Mutating a minibinder against stage III sporulation protein AH

The surface that this binder covers on stage III sporulation protein AH, from Bacillota, combines a pair of neighboring glutamates, a hydrophobic patch and a loop whose backbone is open to hydrogen bonding. The 67-residue binder meets it with three helices and the loop between helices 2 and 3. All structures and outcomes here come from computation, not measurement.

Target: MLTIMENVKNKRYKKLIDLLYVNCNIFAFVEDRQLMEIEDERLAYIDFLIEPIKEHFIERKIQQEWETTYLPEDTAYVYYFNLNNATRQFLKECSNSLFDWRSPELPEDLMFYKNGKCLLAGCSHEEFFLVDENIWESFLLKNRRG

Starting design: QETMEEIYEKIRELSRKIFSGDEGVDYAYLAKELIEAYKELYENYGYLRISYGFLEALEKARKKAKQ

Structure prediction before any mutation:
Amino acid sequence: MLTIMENVKNKRYKKLIDLLYVNCNIFAFVEDRQLMEIEDERLAYIDFLIEPIKEHFIERKIQQEWETTYLPEDTAYVYYFNLNNATRQFLKECSNSLFDWRSPELPEDLMFYKNGKCLLAGCSHEEFFLVDENIWESFLLKNRRG
Amino acid sequence: QETMEEIYEKIRELSRKIFSGDEGVDYAYLAKELIEAYKELYENYGYLRISYGFLEALEKARKKAKQ
Repeated sequence: MLTIMENVKNKRYKKLIDLLYVNCNIFAFVEDRQLMEIEDERLAYIDFLIEPIKEHFIERKIQQEWETTYLPEDTAYVYYFNLNNATRQFLKECSNSLFDWRSPELPEDLMFYKNGKCLLAGCSHEEFFLVDENIWESFLLKNRRG
Repeated sequence: QETMEEIYEKIRELSRKIFSGDEGVDYAYLAKELIEAYKELYENYGYLRISYGFLEALEKARKKAKQ
């Protein structure tokens, strides 16, 4: 996978979500317990945020790590969803950039999968993402018109 | 006391500079500063994480410093 140190914003963000929709069937995001002031209130906020895509929710796991991050002393909640037309629109409507997926407005660190294989994983606070080389090459080709 | 966001801004800047791979840069110093920034997050806010980007930056800086 490639490490990209640049945000993807606005029109490019929406194009990236569309490309991931074509190539992936699951997405996820993270609620890091270390960033919560009051856990029950934060989890209720997330439940409110995801209400429009609740029927596409797969599971919530408590984990010490995800694709970009390991927590030595704590855990996070990782939320998994089917990636389909409805959730694709949700991802575009919630945000105008890849790195805006961080607290307090949004959950952290979008991740995208095809059959258990991670094809993109963001680390929003540190402003980098990991991406499959073929996905990234396809993205760059689609954006050469500028 | 710096805010968490201000410390993350330092982490982002240090990481970008290490990943640039530019010549004539003191990579040992940049790695030291990156470690100190993460230490500040822990000391000031109790926030502790190890990211793939952090590990990759330290490894890249280590290789560059040995050249």

At the start, binder helix 1 lies against target H125, E126 and E127. The binder loop, residues 47 to 51, runs past target Q34, L35 and the stretch from T69 to E73, and helix 3 reaches target T3, T68 and L130. Each candidate carries two mutations made on the best design so far. Residues belong to the binder unless marked as the target's.

1. Relative to the starting design, R12→M with Y47→W greatly weakens the predicted association. Methionine still rests on target E126 and E127, but cannot form arginine's salt bridge to target E127 or its hydrogen bond to the target H125 backbone. W47 keeps the tyrosine's contacts and adds target H125. The lost polar bonds are a plausible cause, although the larger ring may also contribute.

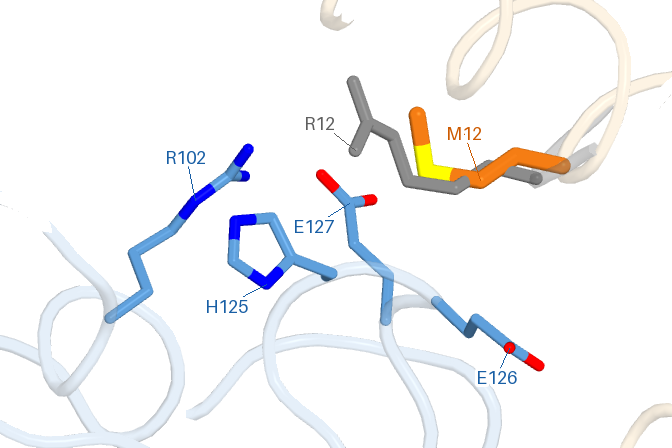
R12→M beside target R102, H125, E126 and E127, with the old side chain gray, the new one orange and target residues blue. Only one of the repeated predictions is pictured each time, with dashes for its possible hydrogen bonds; the discussion ignores those that don't recur across predictions.

2. The Y8→L, S51→G mutant is expected to bind far less avidly than the starting design. Y8, in helix 1, covers target H125 and E126, whereas leucine only grazes the histidine. In the loop, glycine gives up serine's hydrogen bond to target E126 and its contact with target F128. Both mutations withdraw from the same glutamate, and their effects cannot be separated.

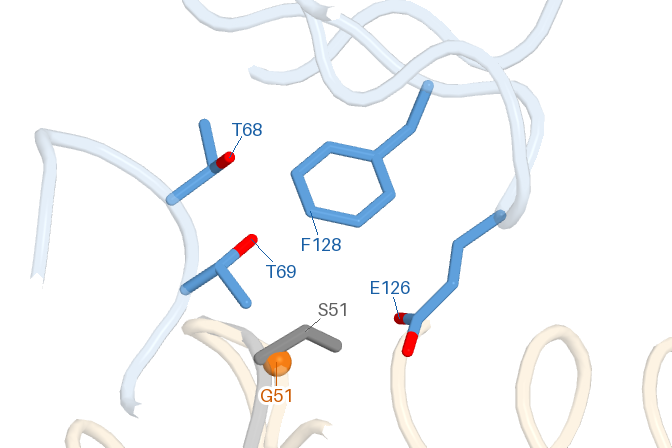
S51→G with target T68, T69, E126 and F128.

3. D22→E with Y38→R is predicted to improve binding. Loop position 22 makes no lasting contact in either form. In helix 2, arginine replaces a hydrogen bond to target E126 with a salt bridge, and nearby Y42 gains a hydrogen bond to target E73. A positive charge plausibly suits this acidic site, though neither mutation is tested alone. Both are carried forward.

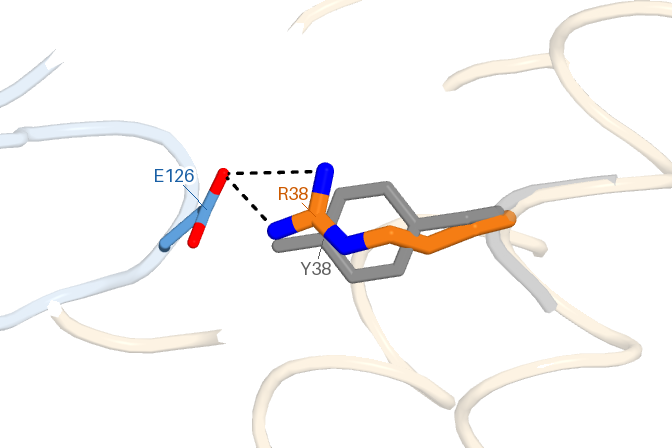
Y38→R with target E126.

4. When L48→F and E56→L are introduced into the best design so far, predicted binding declines sharply. Like leucine, F48 lies on target P72 and E73 and bonds through its backbone to target Q34. In helix 3, L56 loses glutamate's hydrogen bond to target T3 and scarcely reaches that residue. This is the more visible loss, and it may account for the decline.

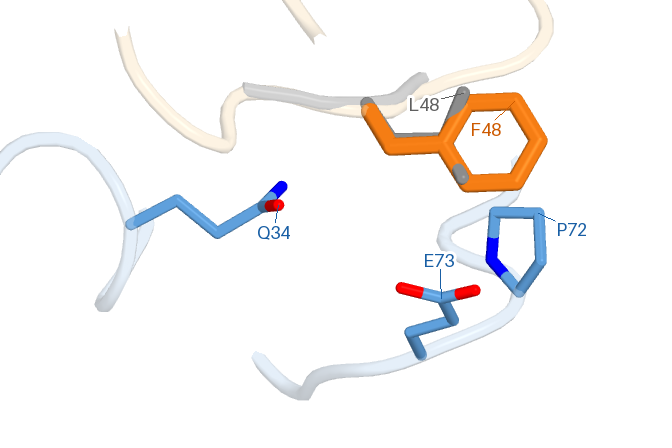
L48→F with target Q34, P72 and E73.

5. Modeling suggests that, upon R12→K and R49→L, the binder loses much of its affinity. Lysine preserves the salt bridge to target E127, but not the bond to the target H125 backbone or the packing against target E126. L49 still touches target T69 but forfeits a hydrogen bond to it, along with salt bridges to target D109 and E126. Either arginine may matter, since a guanidinium group can engage several oxygens at once.

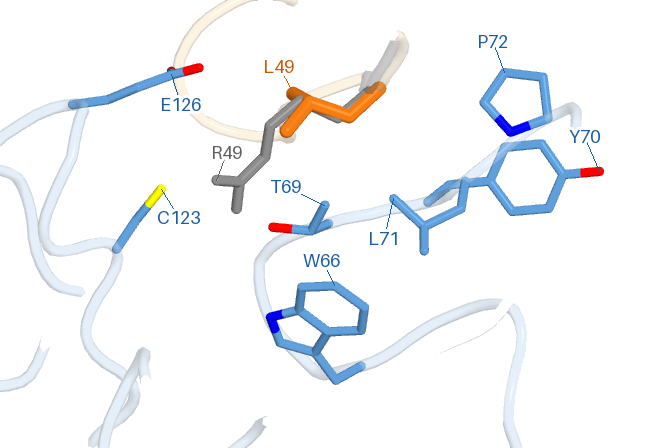
R49→L with target W66, T69, Y70, L71, P72, C123 and E126.

6. The F19→M, G53→L variant is predicted to bind more avidly than the best design so far. G53, in helix 3, hardly reaches target F128, but leucine settles against both target M5 and F128, and Y52 now meets that ring too. M19, in helix 1, keeps contact with target M5 and leaves target T3. Better coverage of the hydrophobic patch is the likeliest explanation. Both mutations are kept.

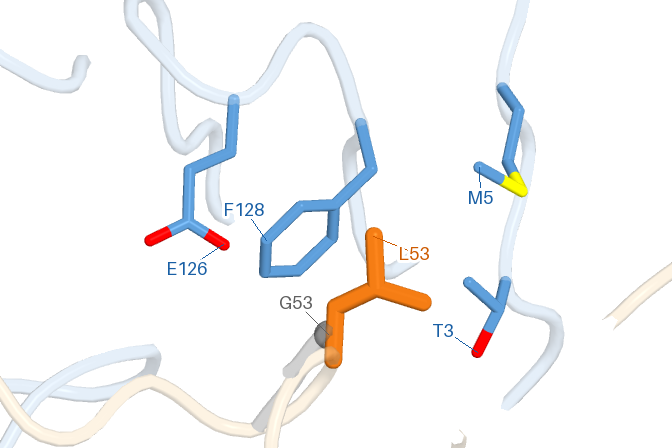
G53→L with target T3, M5, E126 and F128.

7. Relative to the best design so far, Y8→I with R16→Y greatly weakens the modeled association. Isoleucine retains target H125 but loses target E126. Y16, in helix 1, trades a salt bridge with target E127 for hydrogen bonds to the backbone of target M5 and E127. R12 also loses its bond to target H125, and M4 leaves target L35, suggesting that the whole helix sits less well.

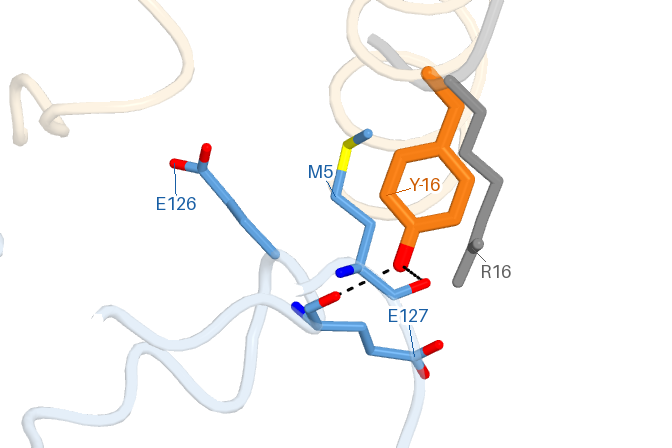
R16→Y with target M5, E126 and E127.

8. The L53→Y, E56→L mutant is expected to bind much less avidly than the best design so far. Tyrosine adds target T3 to leucine's contacts, but R16 and M19 lose target M5, and S51 loses target F128, as though the ring crowds its neighbors. L56 again gives up the hydrogen bond to target T3, so bulk at position 53 need not be the cause.

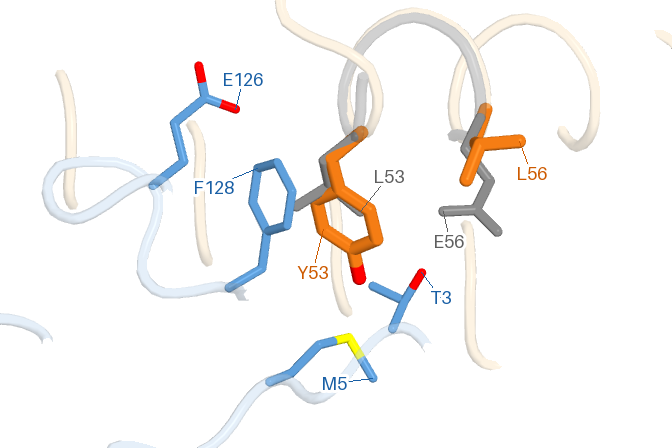
L53→Y and E56→L with target T3, M5, E126 and F128.

9. R12→K with I50→F is predicted to impair binding severely. F50 keeps the loop's backbone hydrogen bond with target Y70 and its contact with target P72. Lysine once more holds target E127 while releasing target H125 and E126. The repetition suggests that charge alone is insufficient at position 12, although a cost from F50 cannot be excluded.

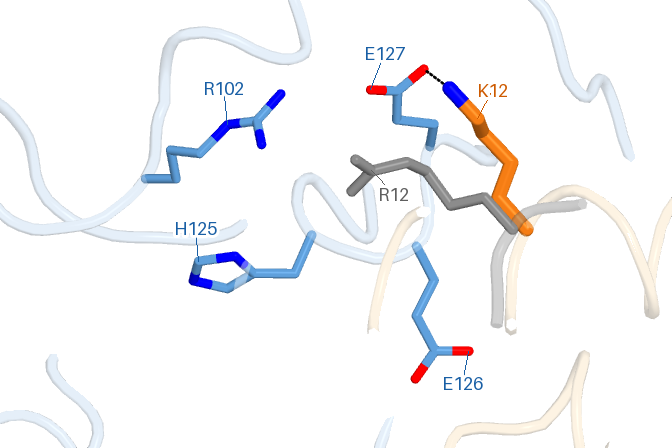
R12→K with target R102, H125, E126 and E127.

10. When Y8→H and Y47→P are introduced, computed binding falls steeply. Histidine stays against target E126 and bonds to the target H125 backbone, while R12 loses its own bond there. Proline keeps target Q34 and L35 but drops the hydrogen bond to target D32. New salt bridges from R49 to target D32 and E108 do not appear to compensate. Either displacement of R12 or proline's constraint on the loop could be responsible.

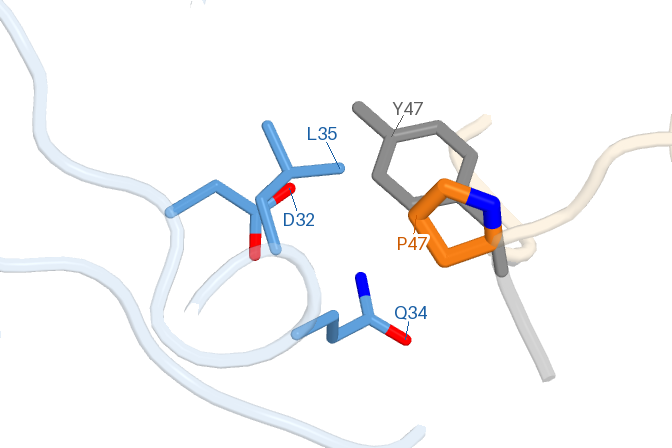
Y47→P with target D32, Q34 and L35.

11. Modeling suggests that the binder roughly retains its affinity upon R38→Y and Y45→H. Position 38 returns from a salt bridge to a hydrogen bond with target E126, and position 45, also in helix 2, has no stable contact before or after. Either bond seems to serve here, which cautions against crediting candidate 3 to arginine alone. Neither mutation is adopted.

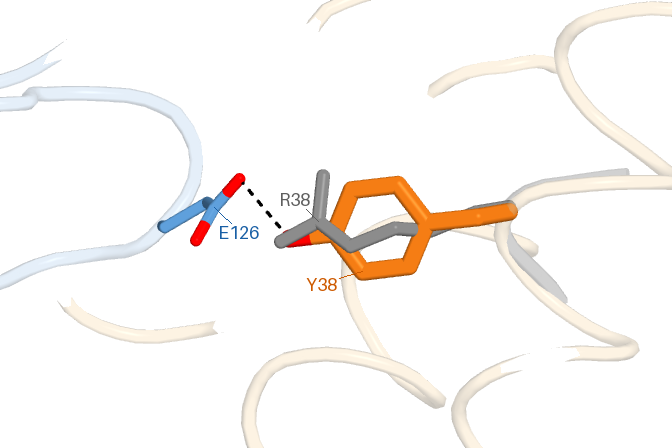
R38→Y with target E126.

12. The Y8→F, Y47→M variant is predicted to bind about as well as the best design so far. Phenylalanine covers target H125 and E126 as tyrosine does, suggesting that the hydroxyl is dispensable. M47 keeps target Q34 and L35 but releases target D32. R49 pairs with target D32 and E108, giving up its bonds to target T69 and D109. The exchange appears even, and the design stays unchanged.

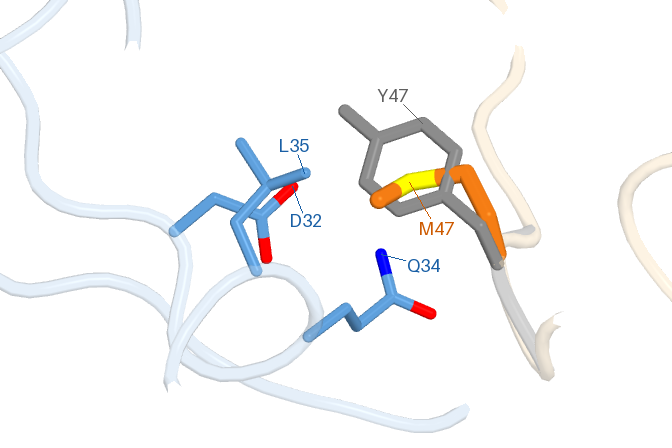
Y47→M with target D32, Q34 and L35.

13. Relative to the best design so far, Y52→F with L53→N weakens the predicted association. F52, in helix 3, preserves the backbone hydrogen bond with target T68 and the packing against target T68, F128 and L130. Asparagine keeps target F128 but loses target M5. A polar amide is probably a poor substitute for leucine on this nonpolar patch.

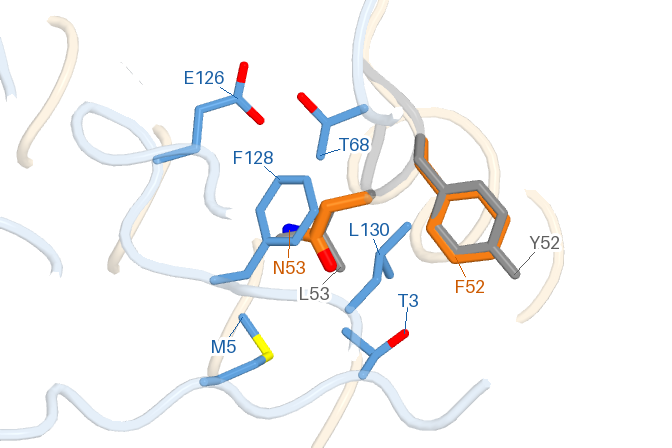
Y52→F and L53→N with target T3, M5, T68, E126, F128 and L130.

14. The S15→Q, Y47→I mutant is expected to bind more avidly than the best design so far. S15, in helix 1, only brushes target M5, whereas the longer glutamine forms a hydrogen bond to target E126. I47 keeps just target L35, and R49 again switches to target D32 and E108. A similar switch accompanies no gain in candidate 12, which points toward Q15 without isolating it. Both mutations are carried forward.

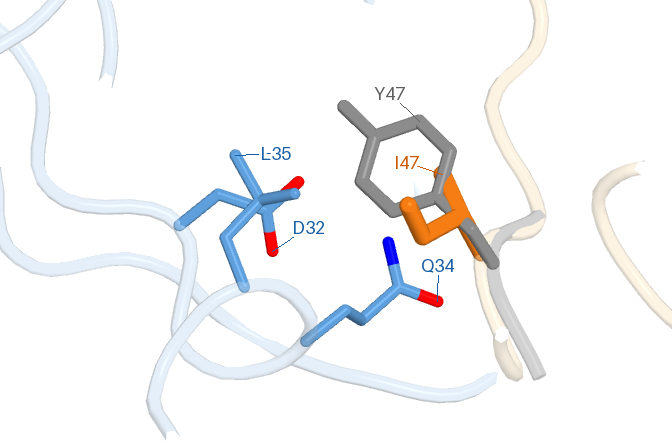
Y47→I with target D32, Q34 and L35.

15. Y8→M with F54→A is predicted to impair binding. Methionine makes only glancing contact with target H125, where the ring covers both target H125 and E126. Position 54, in helix 3, hardly meets target E126 in either form. Loss of the ring at position 8 fits the earlier results, but removing F54 could also disturb the binder's own packing.

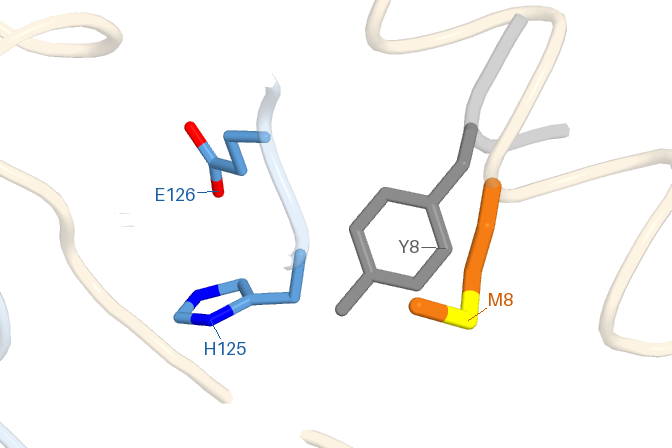
Y8→M with target H125 and E126.

16. When L48→F and Y52→A are introduced, predicted binding holds about steady. F48 reproduces leucine's contacts. Alanine loses target L130 but keeps target F128 and the backbone bond with target T68, while E56 regains a hydrogen bond to target T3. The ring at position 52 thus seems unnecessary, and the tolerance of F48 casts further suspicion on E56→L in candidate 4. Neither mutation is kept.

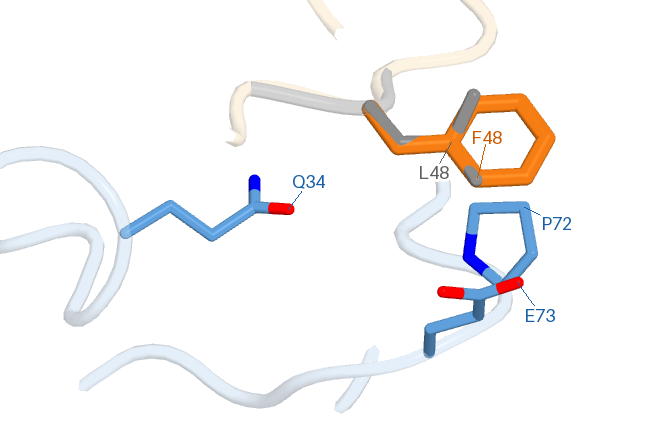
L48→F with target Q34, P72 and E73.

17. Modeling suggests that, upon R12→M and L53→I, the binder loses affinity. Isoleucine still spans target M5 and F128, although S51 slips off the latter. As in candidate 1, methionine lacks the salt bridge to target E127 and the bond to the target H125 backbone, the more likely source of the loss.

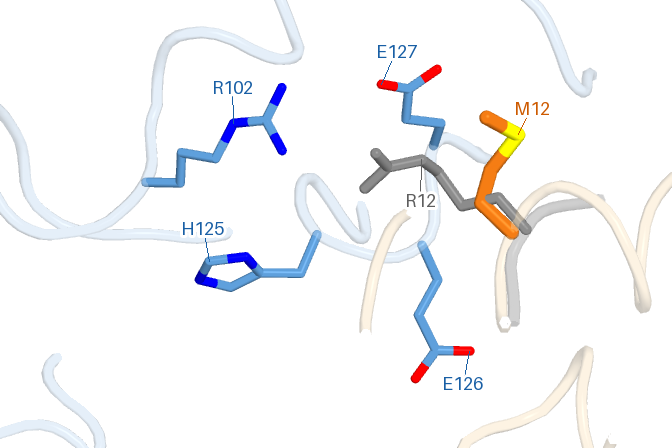
R12→M with target R102, H125, E126 and E127.

18. The I47→V, Y52→F variant is expected to bind about as well as the best design so far. The shorter valine only skims target Q34 and L35, where isoleucine rests against the latter. F52 loses its packing against target T68 but keeps the backbone bond there and its contacts with target F128 and L130. These small losses appear tolerable, but the mutations are not adopted.

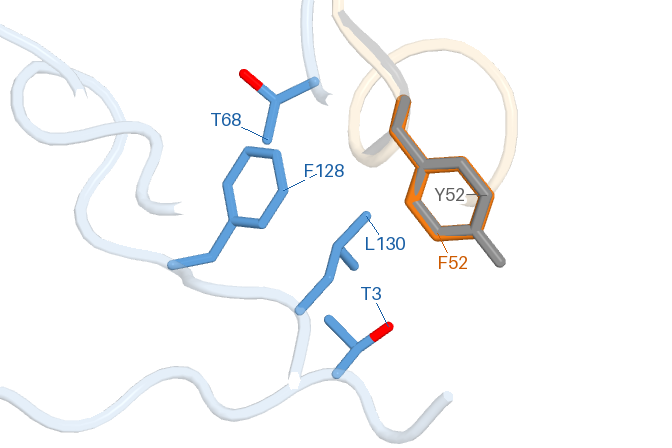
Y52→F with target T3, T68, F128 and L130.

The best design overall is candidate 14, which carries S15→Q, F19→M, D22→E, Y38→R, Y47→I and G53→L. It is predicted to bind far better than the starting design, and its interface is modeled with confidence.

Final design: QETMEEIYEKIRELQRKIMSGEEGVDYAYLAKELIEARKELYENYGILRISYLFLEALEKARKKAKQ

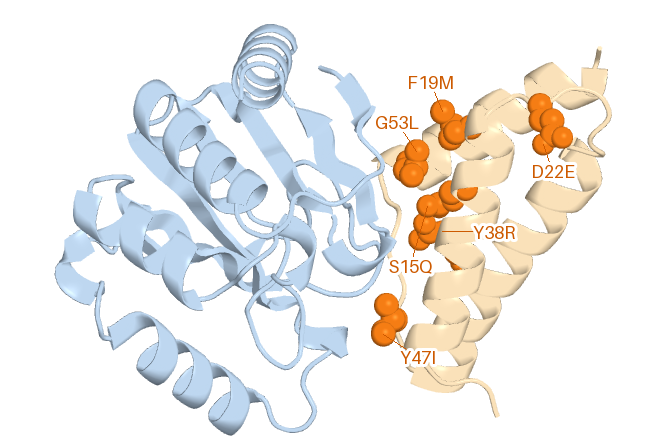
The whole final complex, with the target pale blue, the binder pale orange and side chains that differ from the start as orange spheres.

Because the mutations come in pairs, the preferences at single positions are inferences. Around target H125, E126 and E127, the predictions favor tyrosine or phenylalanine at binder position 8 and arginine at 12, with R16 retained nearby. They also favor several hydrogen bond donors directed at target E126: Q15, S51 and either arginine or tyrosine at 38. On the hydrophobic patch of target M5 and F128, they favor leucine at 53, accompanied by methionine at 19.

In and just after the binder loop, positions 48, 50 and 52 supply backbone hydrogen bonds to target Q34, Y70 and T68, while R49 offers a positive charge to target D32 and E108. Side chains at 48 and 52 appear to have some latitude, and a medium-sized hydrophobic residue suffices at 47. The predictions count against designs that replace R12 or R49, put an aliphatic residue or histidine at 8, introduce proline at 47 or glycine at 51, make position 53 polar or much bulkier, or exchange E56 for leucine.